# Mutating an antibody against a CYTH domain-containing protein

The target is a CYTH domain-containing protein from Bacteria candidate phyla: MKFEISLKKENLLNIMRRTGYAPEPPAPSGEEVYYRSLGGRYPRFHIYARMLPEEKMAIANLHLDQKQPSYQGMASHGGEYDGQAVELEAARVKSMTG

The starting antibody Fv, numbered sequentially along each chain: VH: QVQLVQSGAEVKKPGASVKVSCKAFGYTFTNYYIHWVRQAPGQGLEWVGWILPNTGLTNYAQKFQGRVTMTRDTSISTAYMELSRLRSDDTAVYYCARLDPQSHDEYYMDYWGQGTMVTVSS VL: DIQMTQSPSSVSASVGDRVTIACRASQSIENYLNWYQQRPGKAPQLLIYAASKLASGVPSRFSGSGSGTDFTLTINSLQPEDFATYYCQQSDSAPLTFGGGTKLEIK

Backbone model:
Amino acid sequence: MKFEISLKKENLLNIMRRTGYAPEPPAPSGEEVYYRSLGGRYPRFHIYARMLPEEKMAIANLHLDQKQPSYQGMASHGGEYDGQAVELEAARVKSMTG
Amino acid sequence: QVQLVQSGAEVKKPGASVKVSCKAFGYTFTNYYIHWVRQAPGQGLEWVGWILPNTGLTNYAQKFQGRVTMTRDTSISTAYMELSRLRSDDTAVYYCARLDPQSHDEYYMDYWGQGTMVTVSS
Amino acid sequence: DIQMTQSPSSVSASVGDRVTIACRASQSIENYLNWYQQRPGKAPQLLIYAASKLASGVPSRFSGSGSGTDFTLTINSLQPEDFATYYCQQSDSAPLTFGGGTKLEIK
């Protein structure tokens, strides 16, 4: 799920830490990568952020990552559950960047 | 030196609530998870949930959902756990412990409070 | 939920003995396993993290091994202060679950 984060008042690292996210090494694309664990290694949210410095903004792409994807007819949590969890998390992050 | 200091023992009746405090010293309180773990007399350790003090975000074990509330006051570096509608099987020592989210994908509770005995008796 | 099973539930040993405690996960947790020591009347203390890494200040007579589902804690040359209860705990997937504990008693 994609949403905008304003960087007019704070840098992205400070915003991510304030919302409970920790940094990871950047993606090969150059995007900044952040995660928020839910009590252990998994499940975890990931944010891939593309920086727009001239606009003082980042485009966040939020995912819910499970331990392992299913390949034998089992879906990881199901698409509806993941979509609801991701929507709630995106709303939470947006409400704290204010 | 990192230290977590908890509030004193509590005696409660069934149906009441209890609020345990955990004050942090010697580190940046807002950067670390506070986990709550309980231990009934003669029993093992049971995870209750966590709070991230920077955001106030919480996660509770399903068993406690609807009865537990975790909060913090960042101005005094203190985390709280409140458990409502107490019953006798809530009698336990309640521990707070910190977890570093920046530990290179390693998740462990490195410093623990001394524990708070909560006794629920009719 | 990932279930953690410790064995034995208790063990009697003498000072100077070598003791091995087992922990089994109901599914693979890779190396996301911690060991805690709890002395009588005290809070738990971290001993081992990431299956085999010693926490700061932990004596080298403690060691951890294993990955996947099967893990061991080994205590070489037991000391009087090692008589305690030991808990494994998985940190791979929420909720963070503990083993039932292994009580190490003086023989």

Every structure and binding effect here is computed rather than measured, reflecting a structure prediction model's judgment of the interface.

1. VH Leu57 has no steady target contact, while VL Tyr32 packs against and hydrogen-bonds to target Arg41. What do VH Leu57Tyr and VL Tyr32Asn do together? The mutant is predicted to bind worse than the starting baseline. It cannot be placed reliably, so contacts offer no explanation.

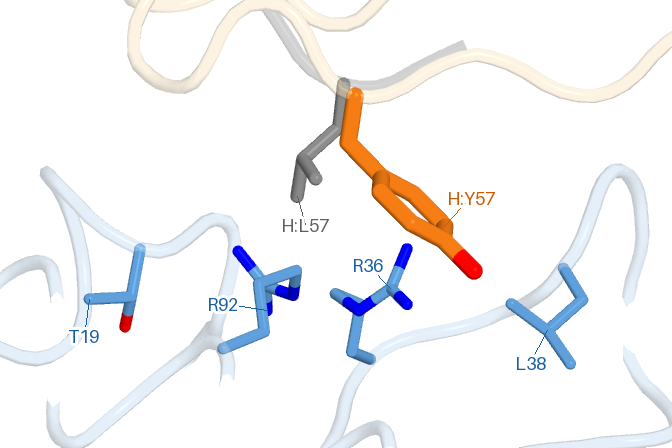
VH Leu57Tyr overlaid on the earlier pose, with the old side chain gray, the new one orange, and target Thr19, Arg36, Leu38 and Arg92 blue. In every panel, a dashed line is a polar contact in that particular model; the text goes by what most predictions agree on, which may be fewer bonds.

2. What about VH Tyr33Phe, in a ring that grazes target Arg36 and Ser37? It is predicted to bind far better and becomes the baseline. The pose shifts: VH Phe33 meets target Leu38 and Gly39, VH Leu57 reaches target Tyr81, and VH His104 reaches target Ala22, although VH Asp105 loses its salt bridge to target Arg44. The Leu38 patch probably prefers a ring with no hydroxyl to bury.

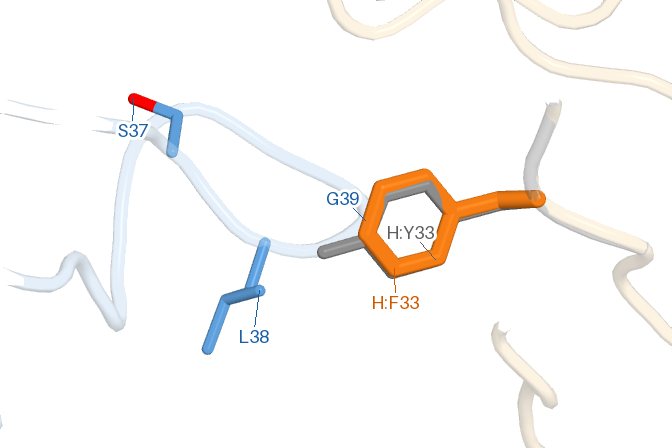
VH Tyr33Phe beside target Ser37, Leu38 and Gly39, with the old binder overlaid on the new pose.

3. VH His35 rests against target Gly39 and hydrogen-bonds to its backbone, while VL Leu96 only brushes it. How do VH His35Leu and VL Leu96Ser fare? They are predicted to impair binding. Neither new residue holds a contact, and VH Trp50 also leaves the glycine. Leucine's inability to replace the hydrogen bond may contribute.

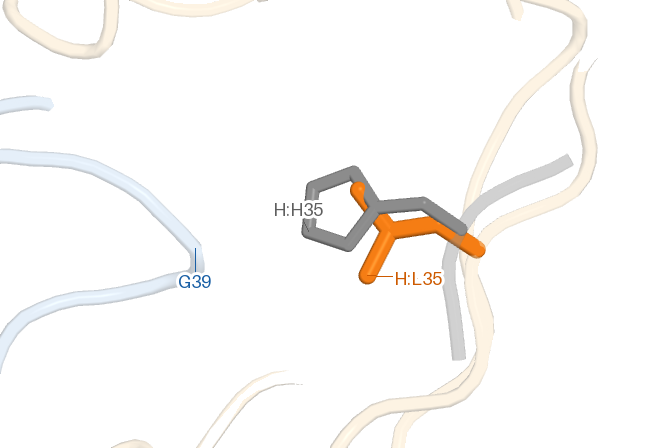
VH His35Leu beside target Gly39.

4. What if VH His35Ser, VH His104Leu and VL Tyr32Glu change the residues touching target Gly39, Ala22 and Arg41, respectively? Predicted binding is far worse. VL Glu32 still touches the arginine, but VH Leu104 only skims the target, and VH Ser35 and Trp50 both lose the glycine. Again, a loosened hold on this loop is a plausible cause.

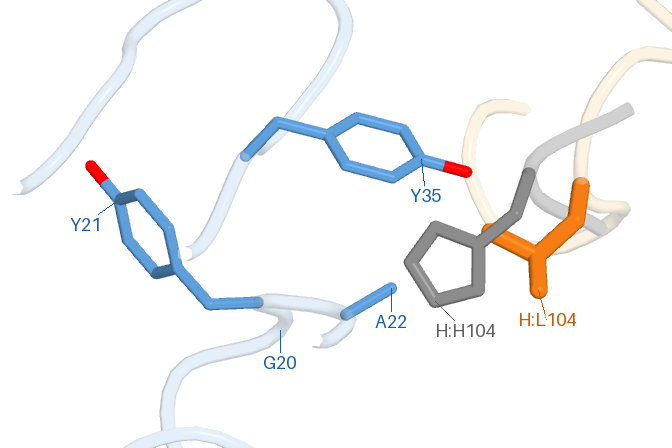
VH His104Leu near target Gly20, Tyr21, Ala22 and Tyr35.

5. VL Asp92 forms salt bridges with target Arg41 and Lys67 and a backbone hydrogen bond with target Tyr42. What does VL Asp92Arg do? It is predicted to impair binding severely. No reliable pose emerges, but the reversed charge probably repels both basic partners.

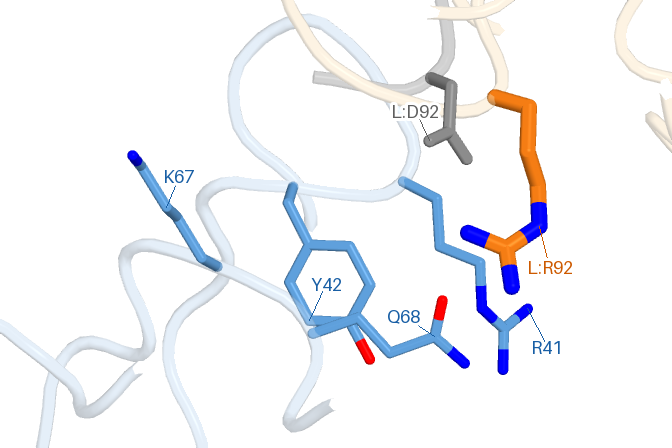
VL Asp92Arg with target Arg41, Tyr42, Lys67 and Gln68.

6. VH Thr55 leans on helical target residue Arg92, and VH Asp105 grazes target Tyr35. What follows from VH Thr55Tyr with Asp105Ile? The mutant is predicted to bind far worse, and its placement is uncertain. Tyrosine might crowd the helix, though neither mutation is tested alone.

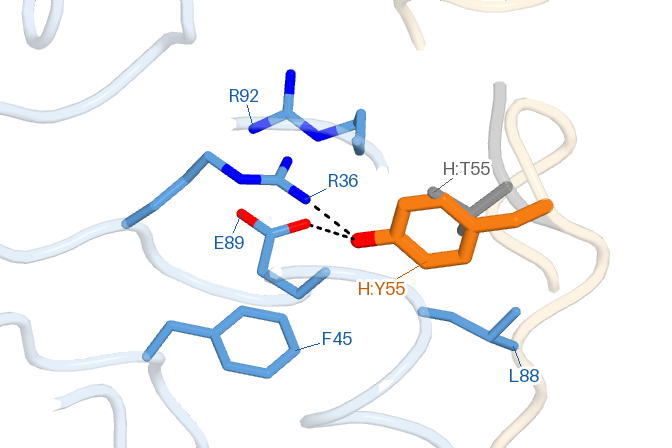
VH Thr55Tyr near target Arg36, Leu88 and Arg92.

7. What happens with VH Phe33Tyr and Thr55Ser, where the ring covers target Leu38 and Gly39 and the threonine touches target Arg92? The pair is predicted to bind worse. VH Tyr33 keeps the packing and the salt bridge to target Arg44 returns, but VH Ser55 disengages and VH His104 leaves target Ala22. The added hydroxyl, the missing methyl or both could be responsible.

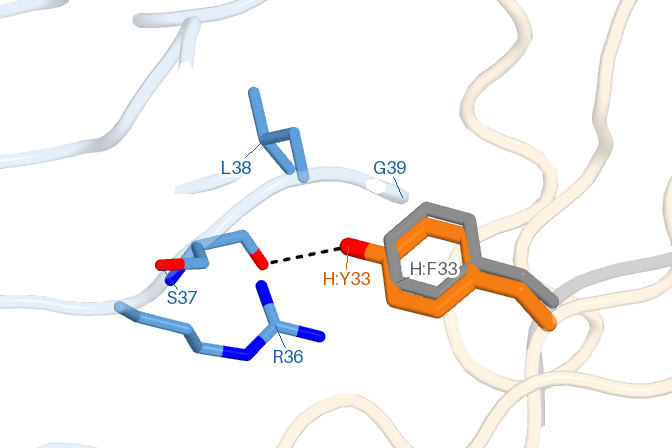
VH Phe33Tyr beside target Arg36 through Gly39.

8. VL Tyr32 lies against target Arg41, so what does VL Tyr32Glu do alone? Predicted binding is about unchanged, and the baseline stays. Glutamate keeps the packing and adds a salt bridge, perhaps offsetting the lost ring. This points to the VH mutations as the likelier problem in mutant 4.

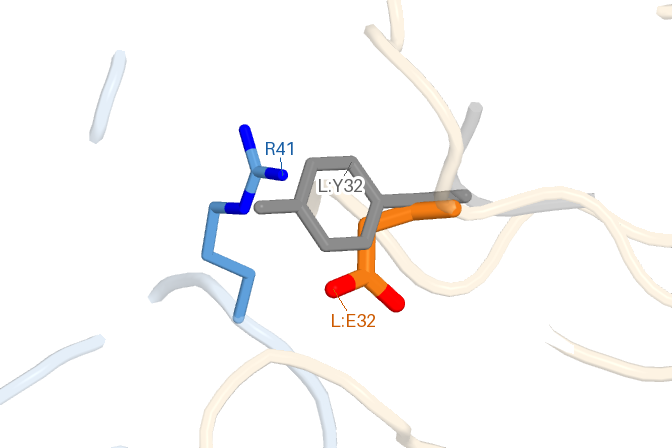
VL Tyr32Glu beside target Arg41.

9. VH Tyr107 hydrogen-bonds to target Ser37 and lies along target Gly40 and Arg41, while VL Ala94 pairs backbones with target Tyr42. How do VH Tyr107Lys and VL Ala94Trp fare? They are predicted to impair binding greatly, leaving no dependable pose. Lost ring contacts or tryptophan's bulk could explain it.

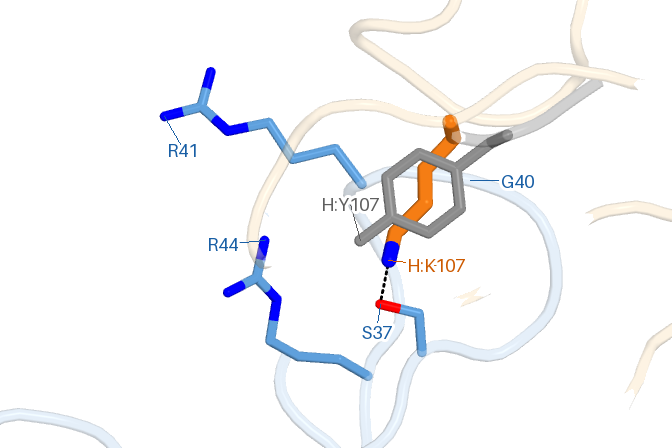
VH Tyr107Lys with target Ser37, Gly40, Arg41 and Arg44.

10. VH Leu52 brushes target Arg36, the VH Thr58 backbone bonds to target Tyr81, and VH Tyr107 bonds to target Ser37. What about VH Leu52Tyr, Thr58Ser and Tyr107Arg? This mutant is predicted to bind better and becomes the baseline. VH Tyr52 packs against and hydrogen-bonds to target Arg36, VH Arg107 bonds to the backbone of target Ser37 and Leu38, and VH Ser58 keeps its backbone bond. The new polar contacts probably help, but credit cannot be divided.

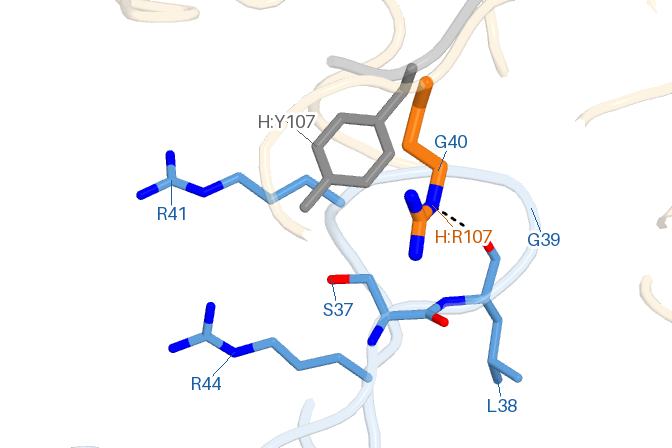
VH Tyr107Arg beside target Ser37 through Arg41.

11. VH Tyr52 holds target Arg36, VH Leu57 meets helical target residues Tyr81, Ala85 and Leu88, and VH His104 touches target Gly20 through Ala22 and Tyr35. What do VH Tyr52Trp, Leu57Val and His104Leu do? Predicted binding is much worse, with no trustworthy pose. The lost hydroxyl, valine's shorter reach and the loss of histidine's polar ring are all candidates.

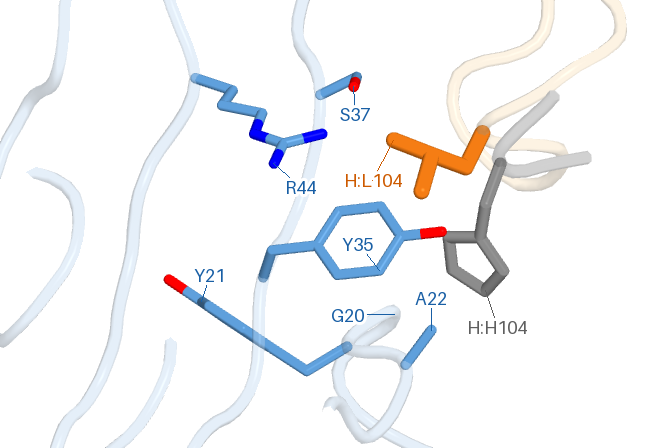
VH His104Leu overlaid on the earlier pose, near target Gly20, Tyr21, Ala22 and Tyr35.

12. VH Ser58 and VL Ala94 bond through their backbones to target Tyr81 and Tyr42, respectively, while VH Asp105 skims target Tyr35. What comes of VH Ser58Gly, VH Asp105Gly and VL Ala94Leu? The mutant is predicted to bind far worse. VH Gly58 keeps its bond, but VL Leu94 trades target Tyr42 for Gly39, Pro43, Tyr71 and Met74, and VH His35 loses its bond to the glycine. The larger side chain may disturb the loop's seating.

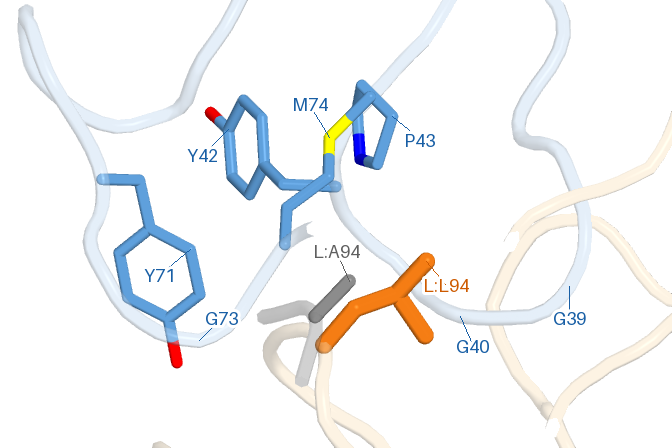
VL Ala94Leu among target Gly39, Tyr42, Pro43, Tyr71 and Met74.

13. VH Trp50 covers target Leu38 and Gly39, while VH Asn59 grazes target Pro43 and Tyr81. How does VH Trp50Leu with Asn59Phe compare? It is predicted to impair binding. VH Phe59 reaches target Leu38 and Leu64, but VH Leu50 scarcely meets target Gly39 and VH His35 loses its bond there. The new packing apparently cannot replace a broad ring over the glycine.

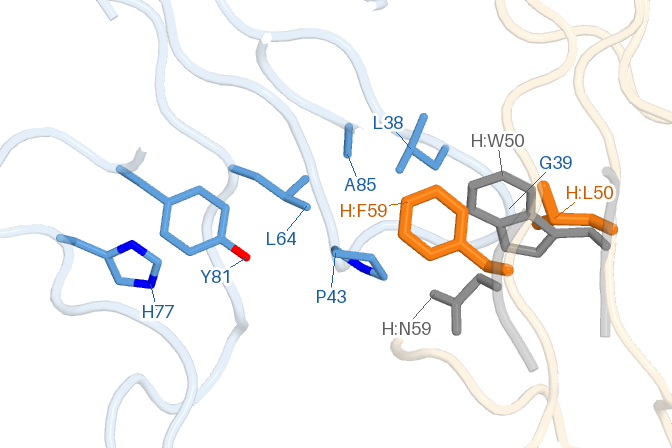
VH Asn59Phe and Trp50Leu near target Leu38, Gly39 and Leu64.

14. VH Tyr52 hydrogen-bonds to target Arg36, and VL Glu30 forms a salt bridge with target Arg41. What about VH Tyr52Phe plus VL Glu30Lys? This pair is predicted to bind far worse. The pose is uncertain, but phenylalanine lacks the bonding hydroxyl and lysine probably repels target Arg41.

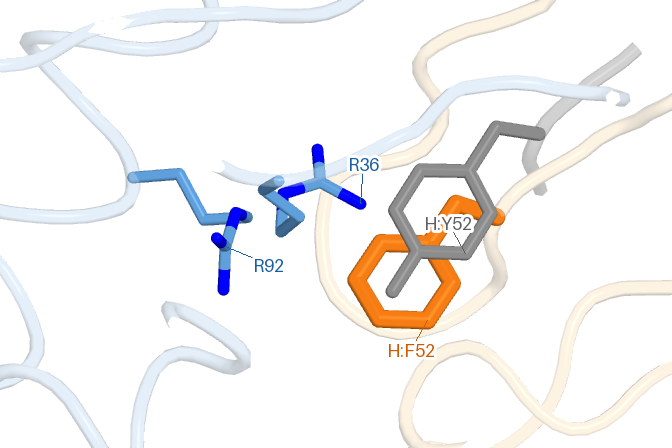
VH Tyr52Phe with target Arg36 and Arg92.

15. The VH Ser58 backbone bonds to target Tyr81, while VH Pro101 makes no lasting contact. What do VH Ser58Thr and Pro101Ala do? They are predicted to improve binding and join the baseline. The backbone bond persists, and VH Ala101 just brushes target Arg36. Nearby, VH His104 and Asp105 gain hydrogen bonds to target Ser37 and Tyr35, respectively, while VH Arg107 loses its bond to that serine. Removing proline may let CDR-H3 settle differently, though threonine could also contribute.

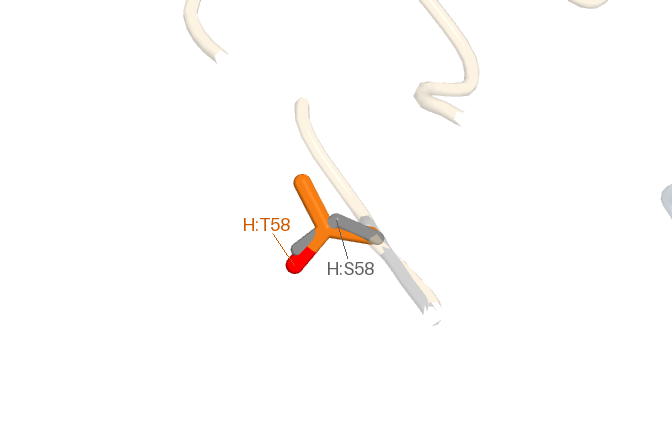
VH Ser58Thr, with no target residue close enough to draw.

16. What does VL Asp92Pro do at the residue linking target Arg41, Tyr42 and Lys67? It is predicted to impair binding sharply, and no reliable pose results. Proline removes the charge and constrains the backbone, probably disrupting both kinds of contact.

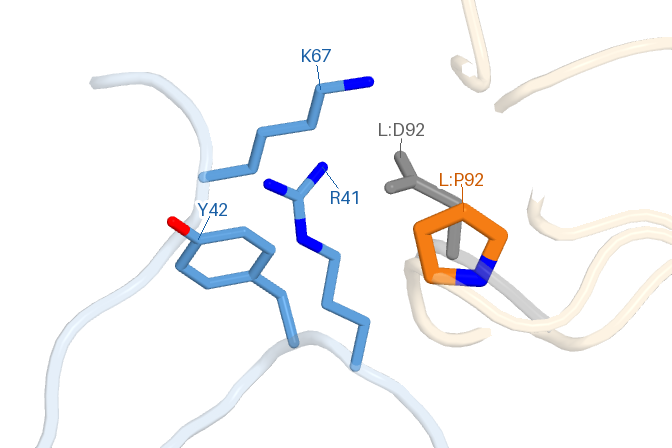
VL Asp92Pro overlaid on the earlier pose, with target Arg41, Tyr42 and Lys67.

17. VH His104 hydrogen-bonds to target Gly20 and Ser37, VH Asp105 to target Tyr35, and the VL Ser91 backbone to target Arg41. How do VH His104Ala, VH Asp105Ser and VL Ser91Glu fare? The mutant is predicted to bind far worse. VL Glu91 keeps its backbone bond, but VH Ala104 merely rests on target Tyr35 and VH Ser105 disengages. The lost CDR-H3 hydrogen bonds are a likely cause.

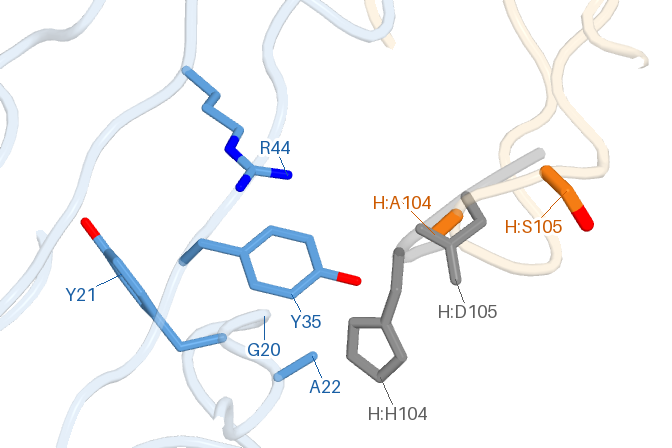
VH His104Ala and Asp105Ser near target Gly20, Ala22 and Tyr35.

The best design is mutant 15, which carries VH Tyr33Phe, Leu52Tyr, Pro101Ala and Tyr107Arg and is predicted to bind far better than the start: VH: QVQLVQSGAEVKKPGASVKVSCKAFGYTFTNYFIHWVRQAPGQGLEWVGWIYPNTGLTNYAQKFQGRVTMTRDTSISTAYMELSRLRSDDTAVYYCARLDAQSHDERYMDYWGQGTMVTVSS VL: DIQMTQSPSSVSASVGDRVTIACRASQSIENYLNWYQQRPGKAPQLLIYAASKLASGVPSRFSGSGSGTDFTLTINSLQPEDFATYYCQQSDSAPLTFGGGTKLEIK

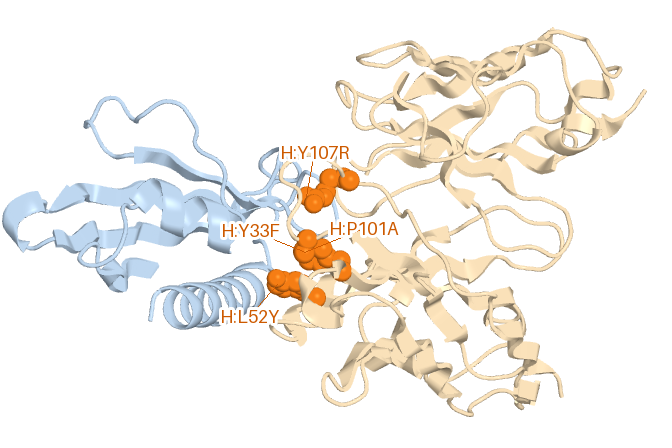
The final complex, with the target pale blue, the binder pale orange, and side chains that differ from the start as orange spheres.

The predictions favor a close grip on the target loop from Leu38 to Tyr42. VH Phe33 and Trp50 supply aromatic packing, while VH His35 and Arg107 hydrogen-bond to the loop's backbone. Around that core, they favor a hydrogen-bonding ring at VH 52 for target Arg36, VH Thr55 and Leu57 against the helical surface, and polar VH His104 and Asp105 in a loop carrying Ala101.

On VL, the favored design faces target Arg41 and Lys67 with acidic side chains, most clearly Asp92 and probably Glu30, while position 32 accepts tyrosine or glutamate. The predictions argue against arginine or proline at VL 92. Less directly, since the evidence comes from combined mutations, they also disfavor positive charge at VL 30, bulk at VL 94 and changes that loosen the VH hold on target Gly39.